User: The target is a universal stress protein family member from Roseovarius. Its site consists of helical surface and neighbouring loops.

Target sequence: MFTHIMVPYNMADREKCAKSIKVAGDLARRHDARMTLVSVAGGINGMVSHSVDEMERLLSAYAAQVGVAERVEVDSRFYDVPDPSVEVDRVLIKAIGDTGADLVVMASHHPGWVEYLVNSHGGRVASHAQVSVFVVRD

Starting nanobody: QVQLQESGGGLVQAGGSLRLSCAASGTIFSILPAGWYRQAPGKERELVAGIGRYGSTYYADSVKSRFTISRDNAKNTVYLQMNSLKPEDTAVYYCAALIRSRRSAFYWGQGTQVTVSS

Co-folded model of the target and the binder:
Amino acid sequence: MFTHIMVPYNMADREKCAKSIKVAGDLARRHDARMTLVSVAGGINGMVSHSVDEMERLLSAYAAQVGVAERVEVDSRFYDVPDPSVEVDRVLIKAIGDTGADLVVMASHHPGWVEYLVNSHGGRVASHAQVSVFVVRD
Amino acid sequence: QVQLQESGGGLVQAGGSLRLSCAASGTIFSILPAGWYRQAPGKERELVAGIGRYGSTYYADSVKSRFTISRDNAKNTVYLQMNSLKPEDTAVYYCAALIRSRRSAFYWGQGTQVTVSS
């Protein structure tokens, strides 16, 4: 039985995450689990439209929207990193530990780290022995 | 057992204000996410504001800056302050919430009519 579902969420590409959020909501209701939306972003310095605080607030607002719409408890975590294209996989693995999630539901468009989590004996021991991954494909 | 009751609706002139309340009664440990939906005649029900357990808020673009959602956990009540009302805000407003008692279940209020005249 799952108790806490982590959902990686790309704030720049909401449409590609919609199906995984629906799937996570269905699973959360079935298991009476809570959800955490996790976003990894960077390069918000300079002329980007939002500060780190504003990006956190937008993600938090979306978690509130999803919580009502999917009828589940939803919160969020935002990770600001200097170069998300290099660091996103490592940060998502860290987020599993930070949230205490026992299930990750994610869209299939994210390269590499799913296979790292599934196939890495060292990574599995270093993170948590009981994390499951559900990959949502189109 | 658990019930949500809306109050505060009514008729108001454009530019006016109303404050909706949604009180939860029954055996309740906590209100988790809660929100306000509205449904105008001939339209689908839409989420206009939501609030998380710890106070994070969501607003639909059509009501942003004019509506404020809040909660009072001691009273098991969720509020919607509606300012600068427009005729387009005319609808039945429904409170909805995930409520934890022994287990979590989602509840709807019966709705309250808000009518904004020119």

How do they meet?

Advisor: All structures and binding effects here are computational judgements of a predicted interface, not measurements. With each chain numbered sequentially, binder Pro33, Tyr37 and Leu47 gather around target Val68. Binder Ser56 and Tyr58 lie along that helix, Leu98 and Phe106 meet the following loop, and Arg53 forms a salt bridge with target Glu73.

User: What does p.Pro33Tyr/p.Leu98Phe do to the binder?

Advisor: The modelled interaction gets much weaker. Pro33 in CDR1 originally touches target Gly67, Val68, Val72 and Glu73, while Leu98 in CDR3 meets target Arg71 and Val72. The variant cannot be placed reliably; either aromatic ring may be too bulky.

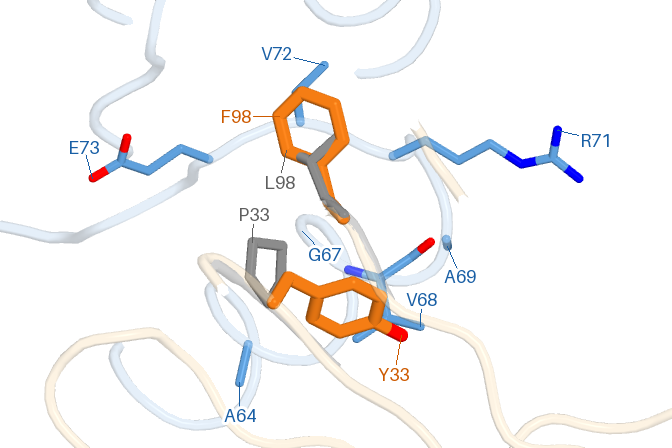
The p.Pro33Tyr/p.Leu98Phe variant is overlaid on the earlier pose near target Val68 and Arg71, with old side chains gray, new ones orange and target residues blue. Here and below, any dashes link polar atoms that lie close in one sampled model; the text goes by what most predictions agree on, which may be fewer bonds.

User: And p.Tyr58Phe, in CDR2?

Advisor: It is predicted to be harmless, without displacing the incumbent, the best design so far. The ring keeps its contact with target Gln65 but loses Ala64, so the hydroxyl seems dispensable.

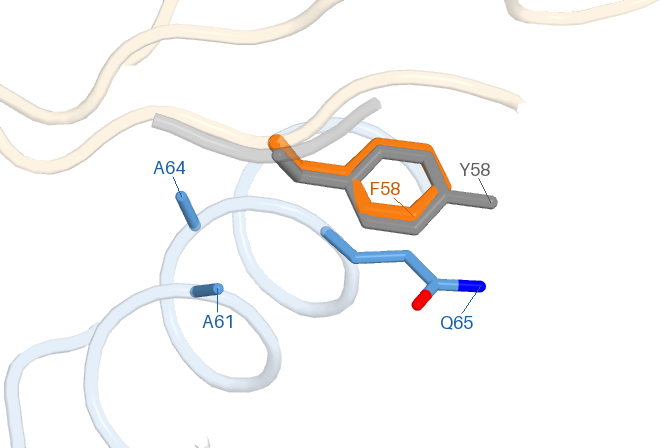
The p.Tyr58Phe change appears beside target Ala64 and Gln65.

User: What about p.Arg100Lys, in CDR3?

Advisor: This is predicted to improve binding and becomes the incumbent. Arginine only grazes target Asp32, whereas lysine forms a salt bridge with it. Both are positive, so the gain probably reflects better placement of the charge.

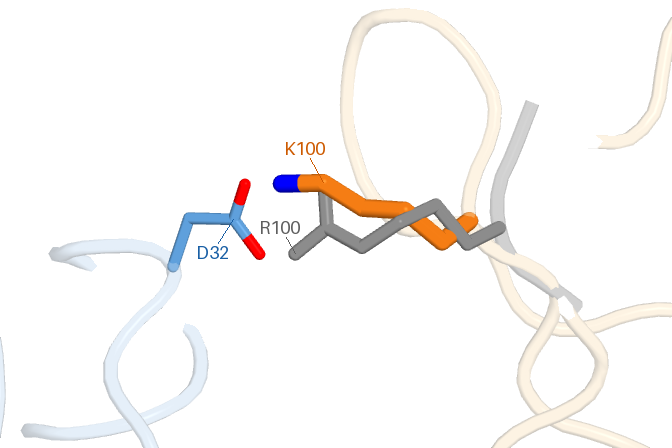
The p.Arg100Lys change is shown with target Asp32.

User: How does p.Pro33Leu/p.Thr57Phe fare?

Advisor: It is predicted to be harmful and is dropped. Leu33 retains target Gly67, Val68 and Val72 but loses Glu73. In CDR2, Phe57 merely brushes target Ala61 and Ala64, as threonine does. Neither change can be blamed alone.

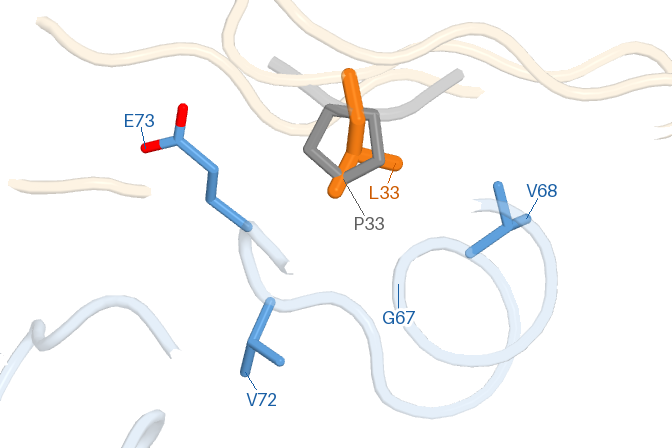
The p.Pro33Leu change appears with target Gly67, Val68, Val72 and Glu73.

User: What follows from p.Leu98Val/p.Phe106Arg?

Advisor: The modelled interaction becomes far weaker. Both original CDR3 residues rest against target Arg71, and the variant has no dependable pose. Valine may reach too little of the loop, or the new arginine may repel the target's.

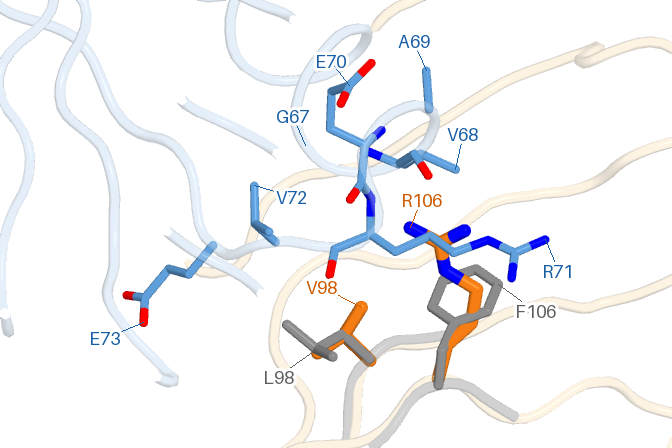
The p.Leu98Val/p.Phe106Arg variant is laid onto the earlier pose near target Arg71 and Val72.

User: And p.Gly52Val/p.Phe106Gln?

Advisor: Predicted binding is about unchanged, so the incumbent stays. In CDR2, Val52 settles against target Ala64, which glycine hardly reaches, and binder Ser56 gains a hydrogen bond to target Ser60. Gln106 still lies against target Arg71, suggesting that a ring is optional there, although the changes could offset each other.

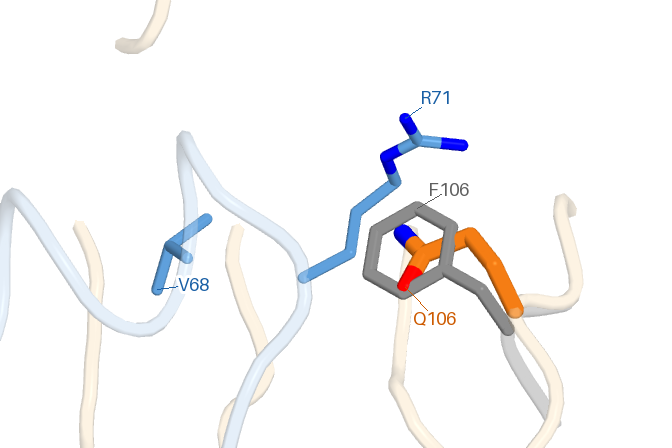
The p.Phe106Gln change is drawn with target Val68 and Arg71.

User: What does p.Tyr58Gln do?

Advisor: It is predicted to impair binding severely. Tyrosine covers target Ala64 and Gln65, but glutamine yields no trustworthy placement. Since phenylalanine is tolerated, a broad ring against the helix is probably what matters.

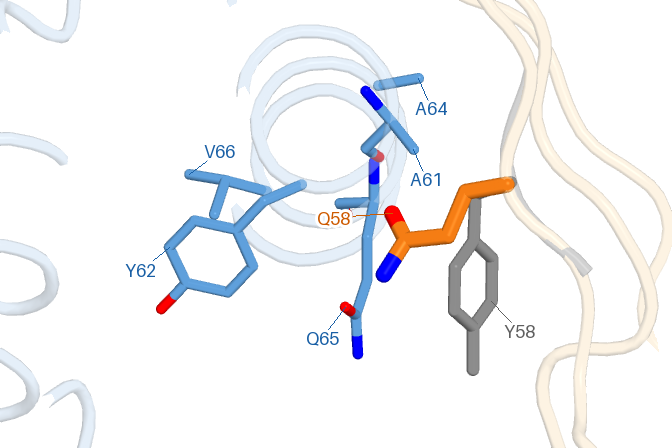
The p.Tyr58Gln variant is overlaid on the earlier pose beside target Ala64 and Gln65.

User: How about p.Gly52Met?

Advisor: The modelled interaction gets much weaker. Where glycine skims target Ala64, methionine presses against both Ala64 and Gly67. Binder Ser56 gains a hydrogen bond to target Ser60, but binder Leu98 loses target Arg71. The longer side chain may shift the nanobody at the loop contact's expense.

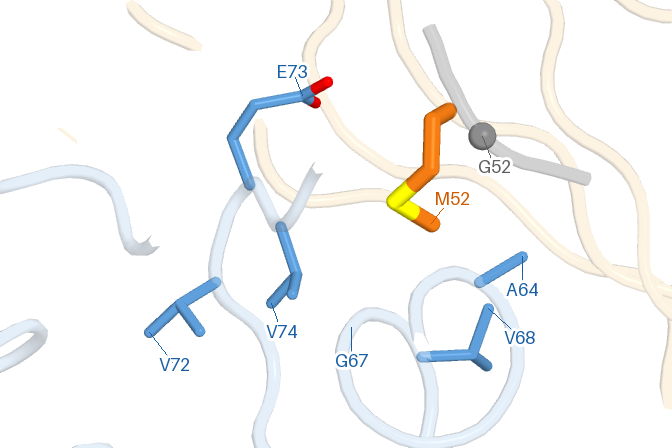
The p.Gly52Met change appears with target Ala64 and Gly67.

User: And p.Gly35Glu, in CDR1?

Advisor: This step is predicted to be very harmful. Glycine lightly touches target Val68, and the variant has no reliable pose. A larger, charged side chain plausibly fits poorly beside that hydrophobic residue.

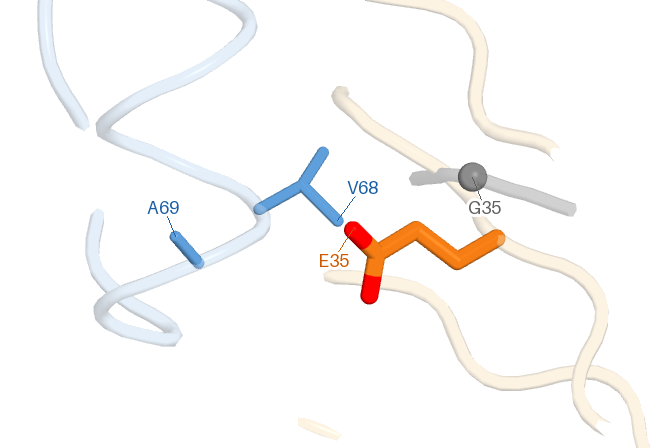
The p.Gly35Glu change is shown near target Val68 and Ala69.

User: What happens with p.Gly52Tyr?

Advisor: Predicted binding falls sharply. Glycine's faint contact with target Ala64 gives way to an uncertain placement. Together with valine and methionine, this suggests room for only a modest side chain.

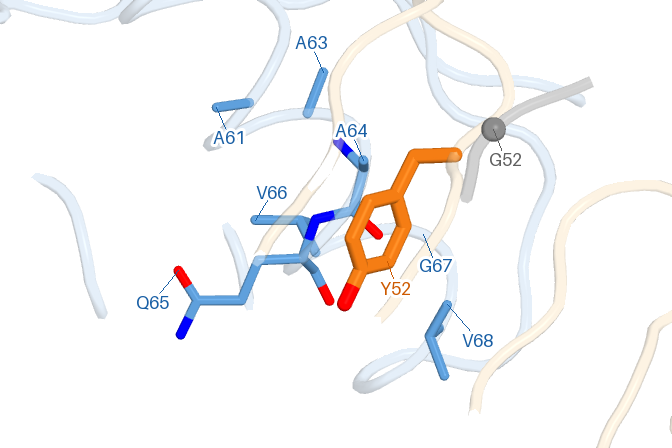
The p.Gly52Tyr variant is laid onto the earlier pose near target Ala64 and Gly67.

User: What about p.Ser56Ala, in CDR2?

Advisor: The modelled interaction gets stronger, and the change joins Lys100 in the incumbent. Both serine and alanine sit against target Ser60, so the contacts do not explain the gain. Shedding a hydroxyl might make the position easier to bury.

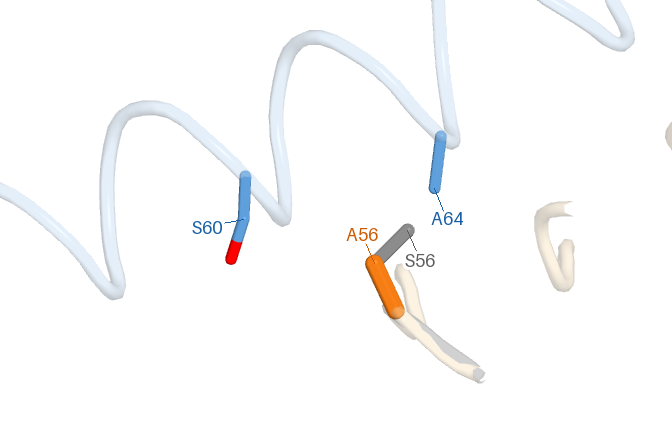
The p.Ser56Ala change appears beside target Ser60 and Ala64.

User: And p.Ile31Leu, in CDR1?

Advisor: It is predicted to impair binding. Neither residue holds a steady target contact, so the effect looks indirect. Binder Lys100 switches its salt bridge from target Asp32 to Glu73. Binder Tyr58 and Leu98 lose target Ala64 and Arg71, respectively, while binder Leu47 and Tyr54 gain target Gln65 and Asp75, apparently without compensating.

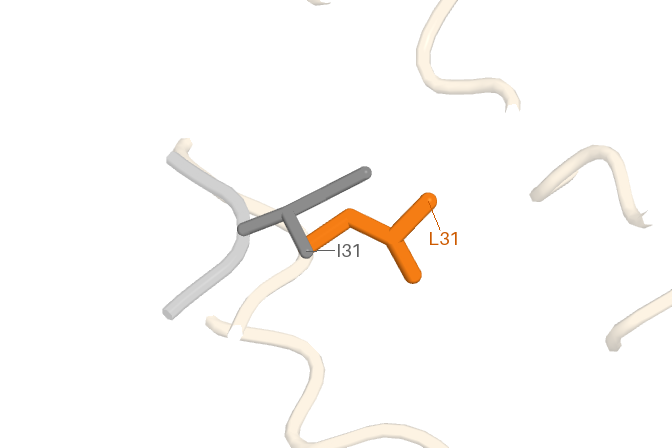
The p.Ile31Leu change has no target residue close enough to draw.

User: How does p.Leu98Trp fare?

Advisor: The modelled interaction is far weaker. Leucine fits against target Arg71 and Val72, whereas tryptophan leaves no convincing pose. Its large, rigid ring system probably crowds this loop.

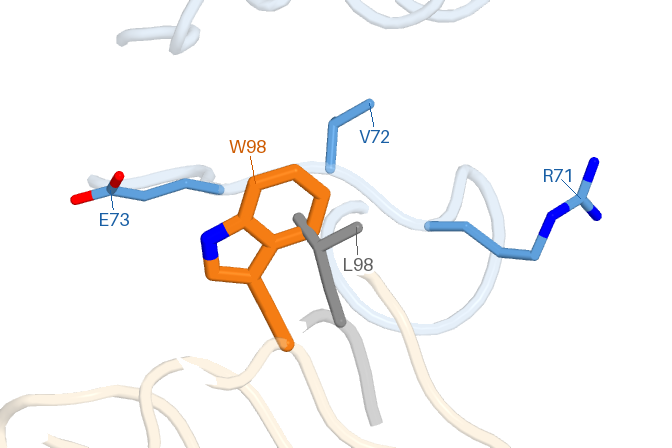
The p.Leu98Trp change is drawn with target Arg71, Val72 and Glu73.

User: What does p.Pro33Val/p.Ser101Gln do?

Advisor: The pair is predicted to be helpful, and both enter the incumbent. Val33 keeps target Gly67 and Val68 while giving up Val72 and Glu73, so fewer contacts need not mean a poorer design. Position 101 in CDR3 has no steady contact before or after. Compact valine may suit the hydrophobic patch, but this step cannot separate the two contributions.

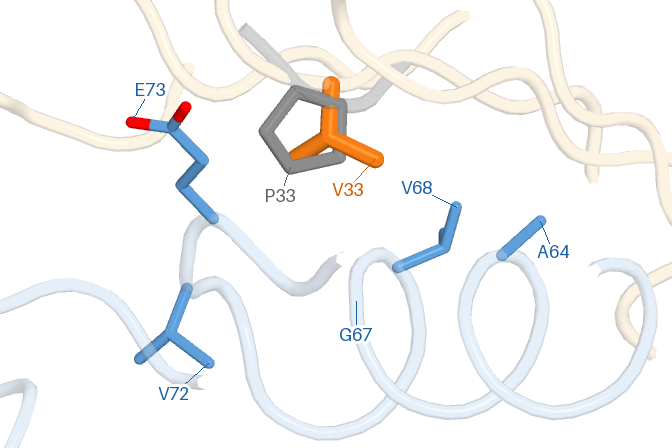
The p.Pro33Val change appears with target Gly67, Val68, Val72 and Glu73.

User: And p.Val33Leu/p.Gly35Trp?

Advisor: This is predicted to be strongly harmful, so the incumbent stands. Val33 contacts target Gly67 and Val68, and binder Gly35 just reaches Val68. The variant cannot be positioned confidently, perhaps because either larger residue overfills that space.

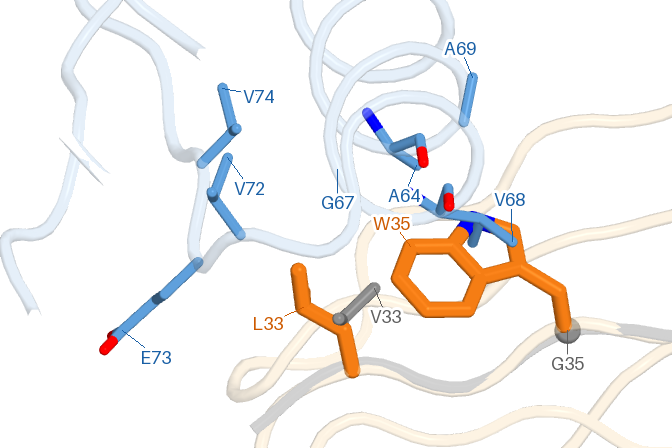
The p.Val33Leu/p.Gly35Trp variant is overlaid on the earlier pose near target Gly67 and Val68.

User: Which design is best overall?

Advisor: The one carrying p.Pro33Val/p.Ser56Ala/p.Arg100Lys/p.Ser101Gln, with a confidently modelled interface and far better predicted binding than the start.

Its sequence: QVQLQESGGGLVQAGGSLRLSCAASGTIFSILVAGWYRQAPGKERELVAGIGRYGATYYADSVKSRFTISRDNAKNTVYLQMNSLKPEDTAVYYCAALIKQRRSAFYWGQGTQVTVSS

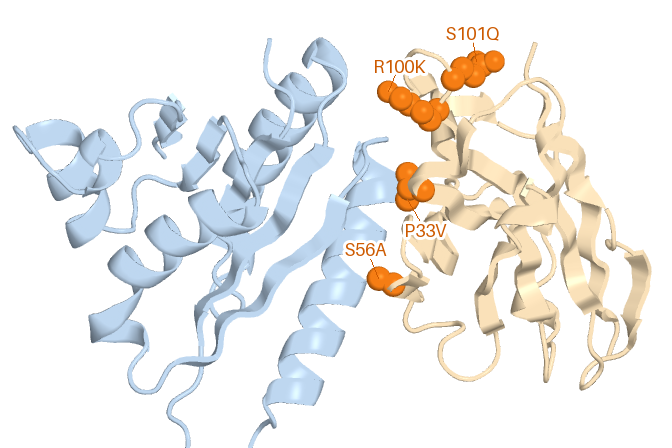
The final complex shows the target in pale blue and the binder in pale orange, with changed side chains as orange spheres.

User: What does this target want from a binder?

Advisor: The predictions favor hydrophobic cover for target Val68, supplied by binder Val33, Tyr37 and Leu47. Along that helix, they favor an aromatic ring at binder position 58 against target Gln65, and alanine at 56 against target Ser60.

At the loops, binder Leu98 and Phe106 lie against target Arg71, though glutamine may serve at 106. Positive side chains meet the target's acids: binder Arg53 pairs with Glu73, which binder Leu32 also touches, and binder Lys100 pairs with Asp32, supported by packing from binder Arg103 and hydrogen bonds from Ser104.

The predictions argue for keeping binder Ile31 and Gly35, and against large residues at 52, tryptophan at 98 or glutamine at 58. Leucine and tyrosine at 33 also look unfavorable, though each appears only alongside another change.